Designing a minibinder against a DUF5301 domain-containing protein

The target is a DUF5301 domain-containing protein from Bacillota.

Target sequence: MKSIVLIQKKTIQELTDQDAIADIATLLKGKKTQQESINNTPFNVSQKIRLEFHSKYGDITFIYLYKKDNQYYIEEPYNGIYQMSEDEYNSITRYLR

Starting binder: MSSAARRIYENYLRVRNRLLRRVRAARAAGSSTAPVELSDEELEEADRAEDELLELMRALKNA

The predicted pose of the binder on its target:
């Protein structure tokens, strides 16, 4: 994986540090699908962040992180929704500060 | 991939890469790794490109 791009509202960041990338990938791995995603973007949510995963071959995949009803979620559009902890969410969003 | 789909994907990359060049330039100019703030116009352009790409993904998922 070449880079992770984080976007929230008007703020954009690019992570190229391979240790940071690996930490985020590890955090997101192994999450069990709790709900099927039926939308291409989350709605009625706060603190929405887009994570883009850029390969060295030019491929892009992405997910959204957000808070809803005092819980934190990962949503892969048209694939799945997984729950995450506040600490996990904050460990990723710190790169946007 | 159809030519329309390729145009949508390439436009998304063009818009995103322009923004990433700003991030990389800011990083190169100093030791800061701070995020970059988009203008309103940059945000609107990025949102349009994102929406168009997401609609392509929806169409491909339903095909």
């Amino acid at each position: 994986m070449k880079s992770i791009v984080l976007i929230q509202k008007k703020t954009i960041q690019e992570l190229t540090d391979q240790d940071a990338i690996a930490d985020i990938a590890t955090l997101l791995k192994g999450k069990k699908t709790q709900q099927e995603s039926i939308n291409n973007t989350p709605f009625n949510v706060s603190q929405k962040i887009r994570l883009e995963f850029h390969s060295k071959y030019g491929d892009i995949t992405f997910i959204y992180l957000y808070k809803k009803d005092n819980q934190y979620y990962i949503e892969e559009p048209y694939n799945g929704i997984y729950q995450m902890s506040e600490d996990e969410y904050n460990s990723i969003t710190r790169y946007l500060r | 991939m159809s030519s329309a789909a390729r145009r949508i994907y390439e436009n998304y990359l063009r818009v995103r890469n322009r923004l990433l060049r700003r991030v990389r330039a800011a990083r190169a100019a100093g030791s800061s790794t701070a995020p970059v703030e988009l203008s309103d116009e940059e945000l609107e352009e990025a949102d349009r490109a994102e929406d168009e790409l997401l609609e392509l993904m929806r169409a491909l998922k339903n095909a």

All structures and effects here come from comparing computed predictions, not from measurement.

What does P35V+A46S do to the starting design, our first parent?

Result: Predicted affinity is lower. Pro35, in the binder's loop, rests against target Thr11, Gln13, Leu96 and Arg97, whereas valine reaches only Thr11 and Gln13. Binder Thr33 also loses its backbone hydrogen bond to target Gln13. Position 46, in the binder's second helix, makes no lasting contact either way, so the loop is the likelier cause.

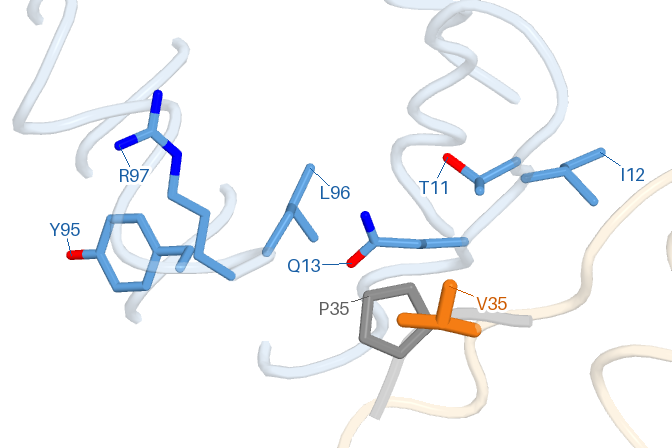
P35V, with the old side chain gray, the new one orange, and target residues including Thr11, Gln13, Leu96 and Arg97 blue. Here and below, any dashes link polar atoms that lie close in one sampled model; the discussion ignores those that don't recur across predictions.

What if the valine has a different partner, in P35V+E55D?

Result: Predicted affinity decreases sharply. The binder's loop again gives up target Leu96 and Arg97 and the hydrogen bond to Gln13. In the second helix, Asp55 only grazes target Asn40, where glutamate had no steady partner. The repeated loop losses cast suspicion on P35V, though neither design isolates it.

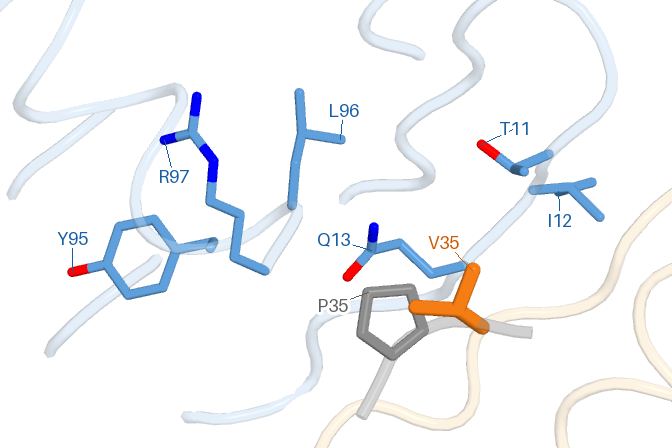
P35V beside target Thr11, Gln13, Leu96 and Arg97.

How does A34P+L54I, in the loop and second helix, fare?

Result: It underperforms badly in silico. Binder Leu54 lies against target Phe62 and Tyr64, while isoleucine merely brushes Tyr64 and Tyr78. Binder position 34 hardly reaches target Gln13 before or after. Lost hydrophobic packing is a plausible cause in this design.

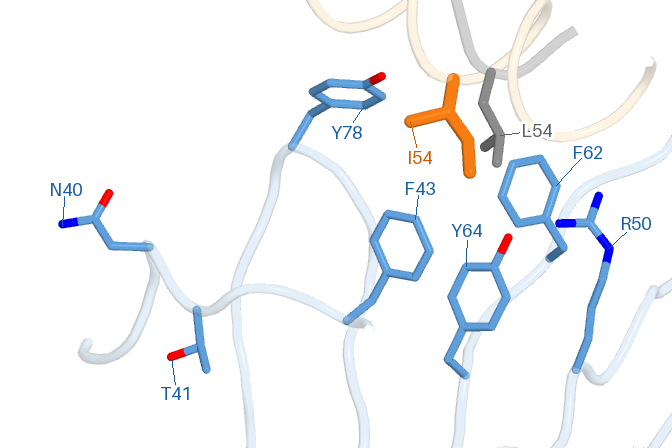
L54I among target residues including Phe62, Tyr64 and Tyr78.

And L54I+R58H, both in the second helix?

Result: The pair is predicted to impair binding. This time binder Ile54 meets target Asn40, Phe62, Tyr64 and Tyr78, and His58 keeps the arginine's contact with Tyr78. However, binder Leu53 leaves target Phe62, and binder Lys61 stops leaning on target Tyr78. These neighbouring losses may outweigh the gains.

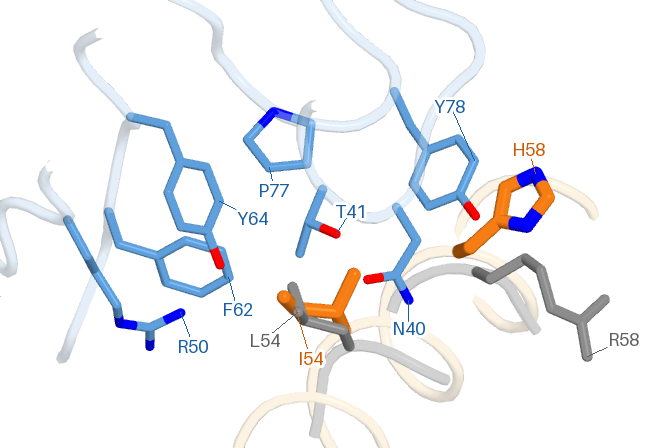
L54I+R58H with target Asn40, Phe62, Tyr64 and Tyr78.

What happens when E50T+D51R removes two acidic side chains from that helix?

Result: Predicted affinity is higher, and this design becomes the parent. Binder Glu50 had a salt bridge to target Arg50 and a hydrogen bond to Tyr64; the smaller threonine sits against target Arg50 and Phe62. Binder Arg51, unlike the aspartate, touches target Asn40 and hydrogen bonds to it through the backbone. In the first helix, binder Tyr12 shifts from target Arg50 to His54 and Phe62. A salt bridge can apparently be worth trading for a better fit nearby.

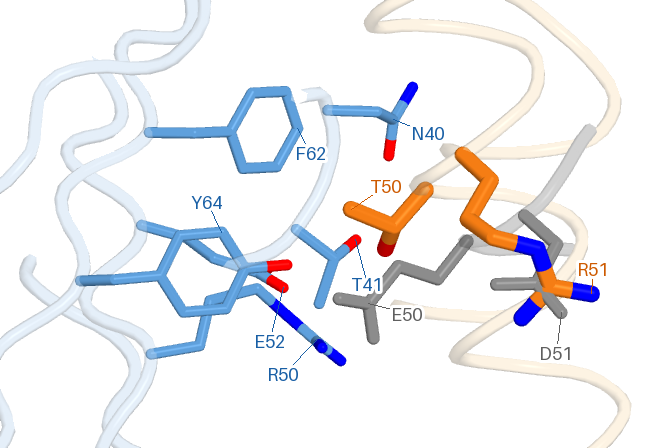
E50T+D51R with target Asn40, Arg50, Phe62 and Tyr64.

Farther along the helix, what comes of M57Q+R58H?

Result: The mutations are predicted to improve binding, and both are carried forward. Binder Met57 lay against target Phe62, whereas glutamine hydrogen bonds to the backbone of target Ile60. Binder His58 stays on target Tyr78, although binder Lys61 loses its bond to that residue's backbone. An amide suits the exposed backbone of a strand, which may explain the gain, but Gln57 is not tested alone.

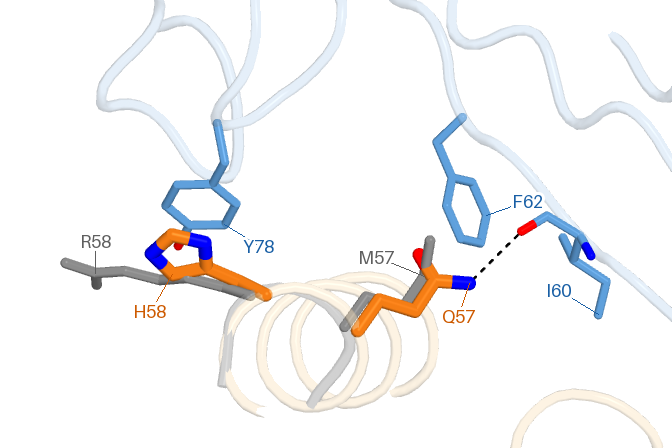
M57Q+R58H with target Ile60, Phe62 and Tyr78.

How does this new parent respond to T33R+E55D?

Result: Predicted affinity decreases. In the binder's loop, Arg33 loses the threonine's backbone hydrogen bond to target Gln13 and scarcely reaches Arg97. Binder Asp55 keeps the bonds that Glu55 now makes to target Asn40 and Tyr78, but binder Arg51 loses its backbone bond to Asn40. The shorter acid may disturb that arrangement, though either mutation could be responsible.

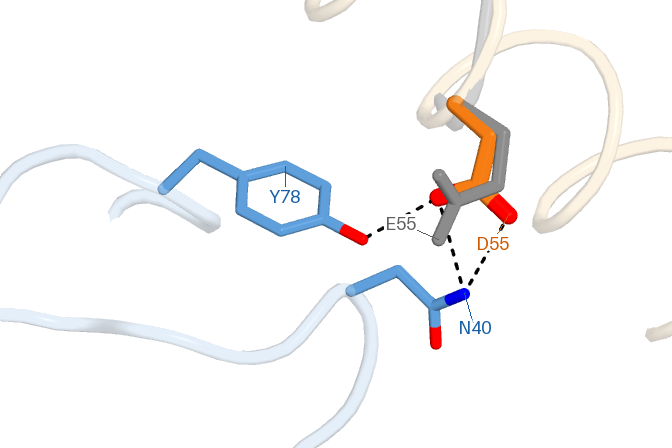
E55D with target Asn40 and Tyr78.

What about two loop mutations together, T33G+P35V?

Result: The pair is predicted to be neutral, and the parent stays. Binder Gly33 gives up the hydrogen bond to target Gln13, while Val35 touches both Thr11 and Gln13 of the target. In this parent Pro35 rests only on target Thr11, so replacing it may cost less than it did earlier.

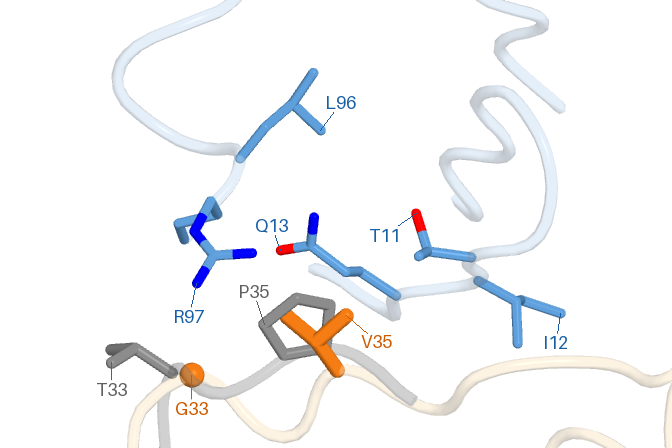
T33G+P35V with target Thr11, Gln13, Leu96 and Arg97.

Suppose one leucine shrinks and another grows, in L38V+L54F?

Result: Predicted affinity is much lower. In the binder's loop, Val38 keeps the backbone hydrogen bond with target Lys10 but no longer reaches Ile12, and binder Val36 loses Ile12 as well. Binder Phe54 adds target Tyr78 to the leucine's contacts with Asn40, Phe62 and Pro77. Uncovering the target's hydrophobic Ile12 may be costly, and the new ring may fit poorly.

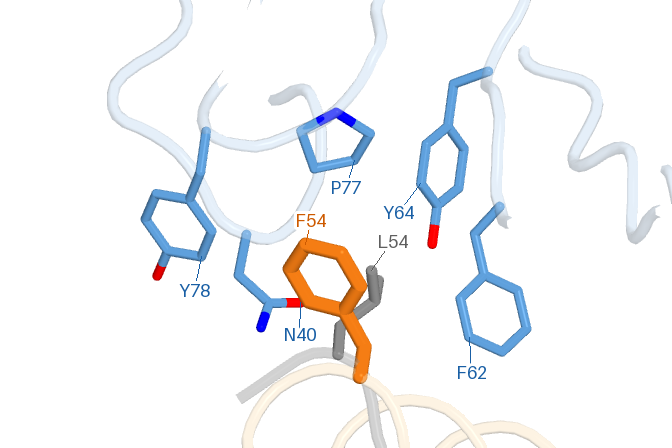
L54F with target Asn40, Phe62, Pro77 and Tyr78.

What follows from Y12L+Q57E, one mutation in each helix?

Result: This design is predicted to be strongly deleterious. Binder Tyr12 hydrogen bonds to target Glu52 and His54 while lying against Ile60 and Phe62. Leucine, lacking the hydroxyl, keeps only the hydrophobic contacts. Binder Glu57 loses the bond to the backbone of target Ile60, perhaps because a carboxylate cannot donate a hydrogen bond as an amide can.

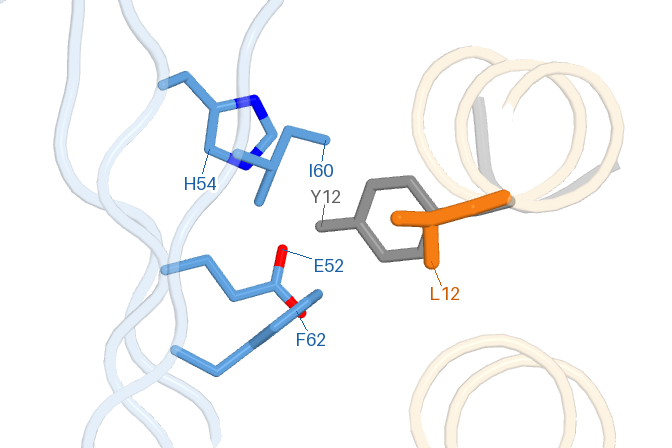
Y12L with target Glu52, His54, Ile60 and Phe62.

Where does D47E+L54W, enlarging two side chains of the second helix, lead?

Result: Predicted affinity decreases steeply. Binder Glu47 preserves the aspartate's salt bridge to target Arg50, and Trp54 adds contact with target Tyr78. As in the Phe54 design, though, binder Tyr9 and Arg16 stop resting on target Ile60 and Glu52, respectively. A large ring at position 54 may shift the binder enough to loosen its first helix.

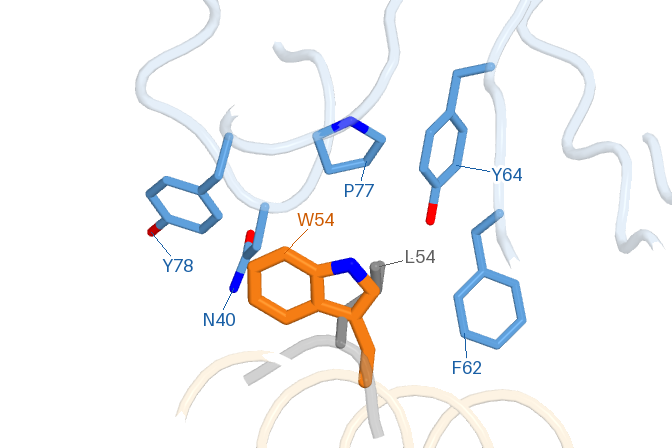
L54W with target Asn40, Phe62, Pro77 and Tyr78.

How do aromatic rings fare in the first helix, with L19F+L20F?

Result: The design underperforms the parent in silico by a wide margin. Binder Phe19 largely loses the leucine's contact with target Ile12, while Phe20 keeps target Val5 and Glu14 and picks up Ile12. Binder Arg16 displaces Tyr12 as the hydrogen bond partner of target His54. The extra bulk seems to rearrange the helix's fit against the strands.

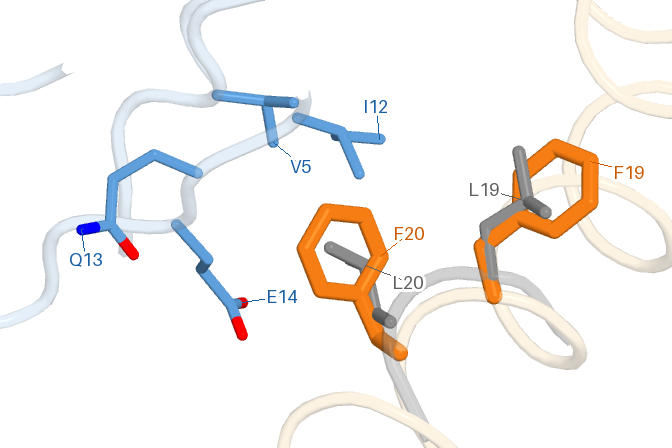
L19F+L20F with target Val5, Ile12, Gln13 and Glu14.

What would you expect from A34P+A46S?

Result: Predicted affinity increases, making this the parent. Binder Ala46 was only just within reach of target Arg50, and serine's hydroxyl now hydrogen bonds to it. Binder Pro34 loses the alanine's glancing contact with target Gln13, though it might stiffen the loop. Each mutation appeared earlier in a losing design, so partners and background evidently matter.

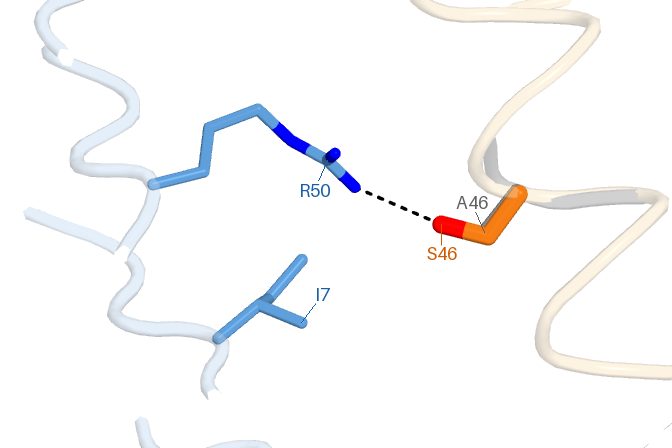
A46S with target Ile7 and Arg50.

What does V23Q+L54I do in this background?

Result: Predicted affinity is about the same, and neither mutation is kept. In the first helix, binder Gln23 exchanges the valine's packing against target Ile12 and Gln13 for hydrogen bonds to Gln13 and the Glu14 backbone. Binder Ile54 retains the leucine's partners and adds target Tyr78. The changes may be harmless separately or may cancel.

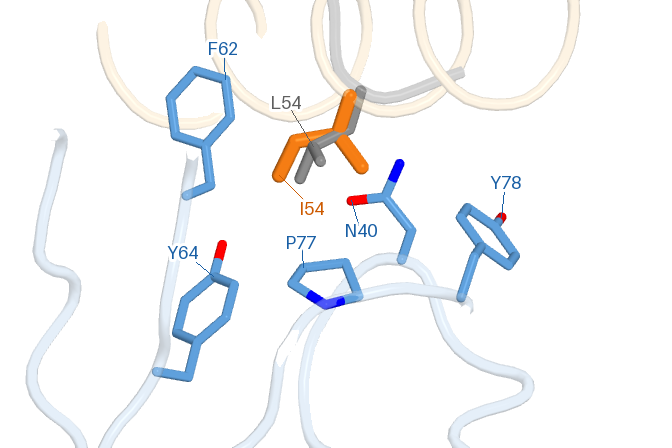
L54I with target Asn40, Phe62, Pro77 and Tyr78.

And L38V+L43F, around the junction of loop and second helix?

Result: The pair is predicted to impair binding severely. Binder Val38 again falls short of target Ile12. Binder Phe43 touches target Lys10 as well as the leucine's Lys9, but binder Ser46 loses its bond to target Arg50. Both Val38 designs fare poorly, suggesting that leucine's reach matters, although each also introduces a phenylalanine.

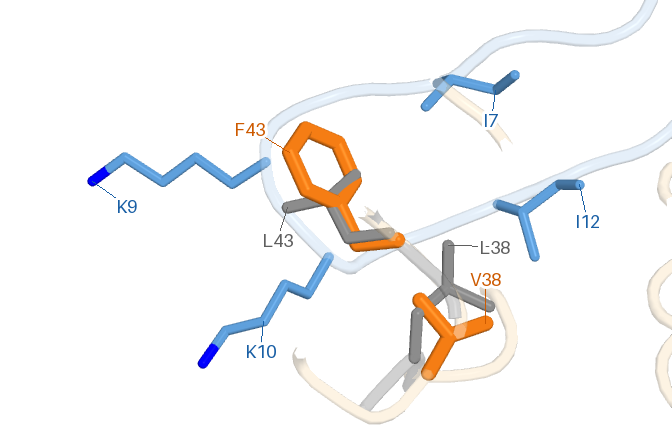
L38V+L43F with target Ile7, Lys9, Lys10 and Ile12.

What is the effect of altering two charges with R27Q+D47K?

Result: It is predicted to be neutral, so the parent stands. In the first helix, binder Gln27 loses the arginine's salt bridge to target Glu14, keeps the bond to its backbone and adds one to Gln13. Binder Lys47 abandons the salt bridge to target Arg50, and binder Glu55 loses its bonds to target Asn40 and Tyr78. The contacts do not explain why this costs so little.

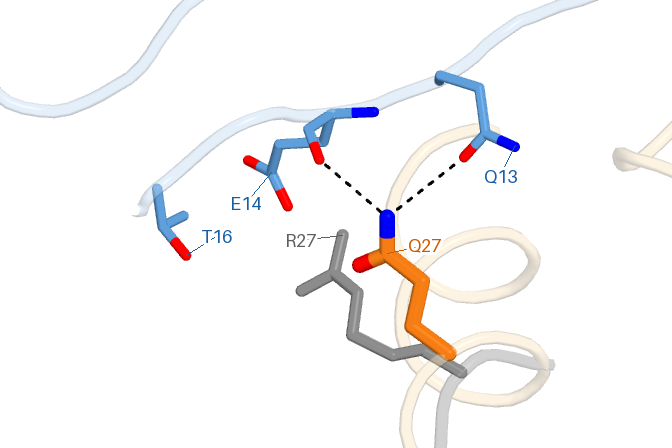
R27Q with target Gln13, Glu14 and Thr16.

How does Y12K+K61R compare with the parent?

Result: Predicted affinity is far lower. Binder Lys12 holds none of the tyrosine's contacts with target Glu52, His54, Ile60 and Phe62. Near the end of the second helix, binder Arg61 loses the lysine's hydrogen bond to target Asn79. Together with the Leu12 design, this suggests that position 12 needs both ring and hydroxyl.

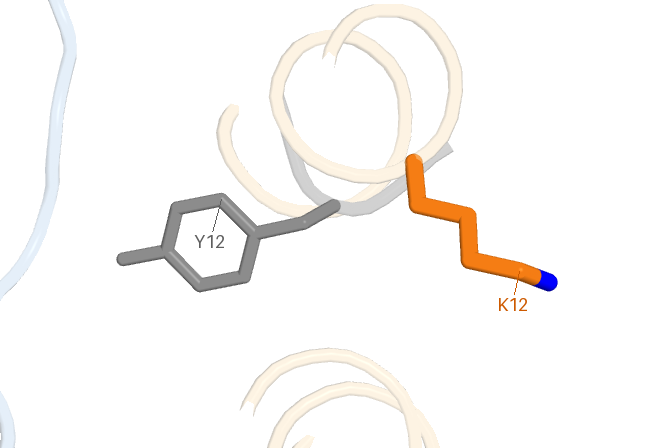
Y12K, with the parent binder laid onto the new pose.

The best design overall carries A34P+A46S+E50T+D51R+M57Q+R58H. Its predicted affinity is far higher than that of the starting binder, and its interface is modelled with confidence.

Final binder: MSSAARRIYENYLRVRNRLLRRVRAARAAGSSTPPVELSDEELEESDRATRELLELQHALKNA

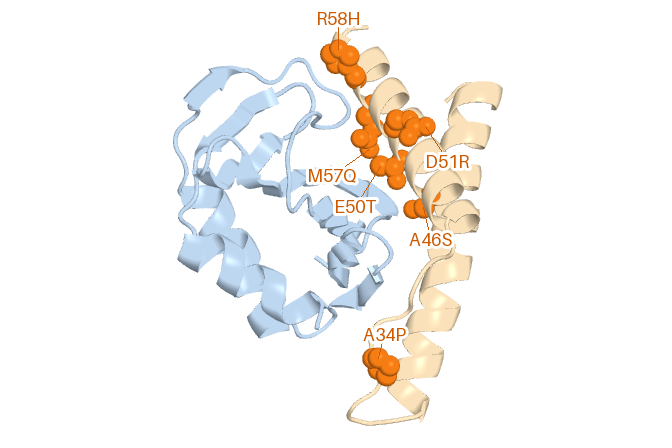
The whole final complex, with the target pale blue, the binder pale orange and side chains that differ from the start as orange spheres.

So what does this target want from a binder? Because mutations came in pairs, individual preferences are inferences. In the first helix, the predictions favor a tyrosine at position 12, bonding to target Glu52 and His54 while covering Ile60 and Phe62. Binder Arg16 and Arg24 pair with target Glu52 and Glu14, though neither was varied. Aliphatic side chains suit the target's Val5 and Ile12: binder Leu19, Leu20, Val23, Val36 and Leu38, the last also pairing its backbone with target Lys10.

Along the second helix, the predictions favor small hydroxyl-bearing residues at 46 and 50 beside target Arg50, arginine at 51 against target Asn40, and leucine at 54 on target Phe62 and Pro77. They also favor glutamine at 57 for the backbone of target Ile60, accompanied by histidine at 58 on target Tyr78.

The predictions disfavor designs that replace binder Tyr12, shorten Leu38, or put aromatic rings at 19, 20, 43 or 54. Salt bridges from binder positions 27, 47 and 50 appear more expendable than well-fitted packing.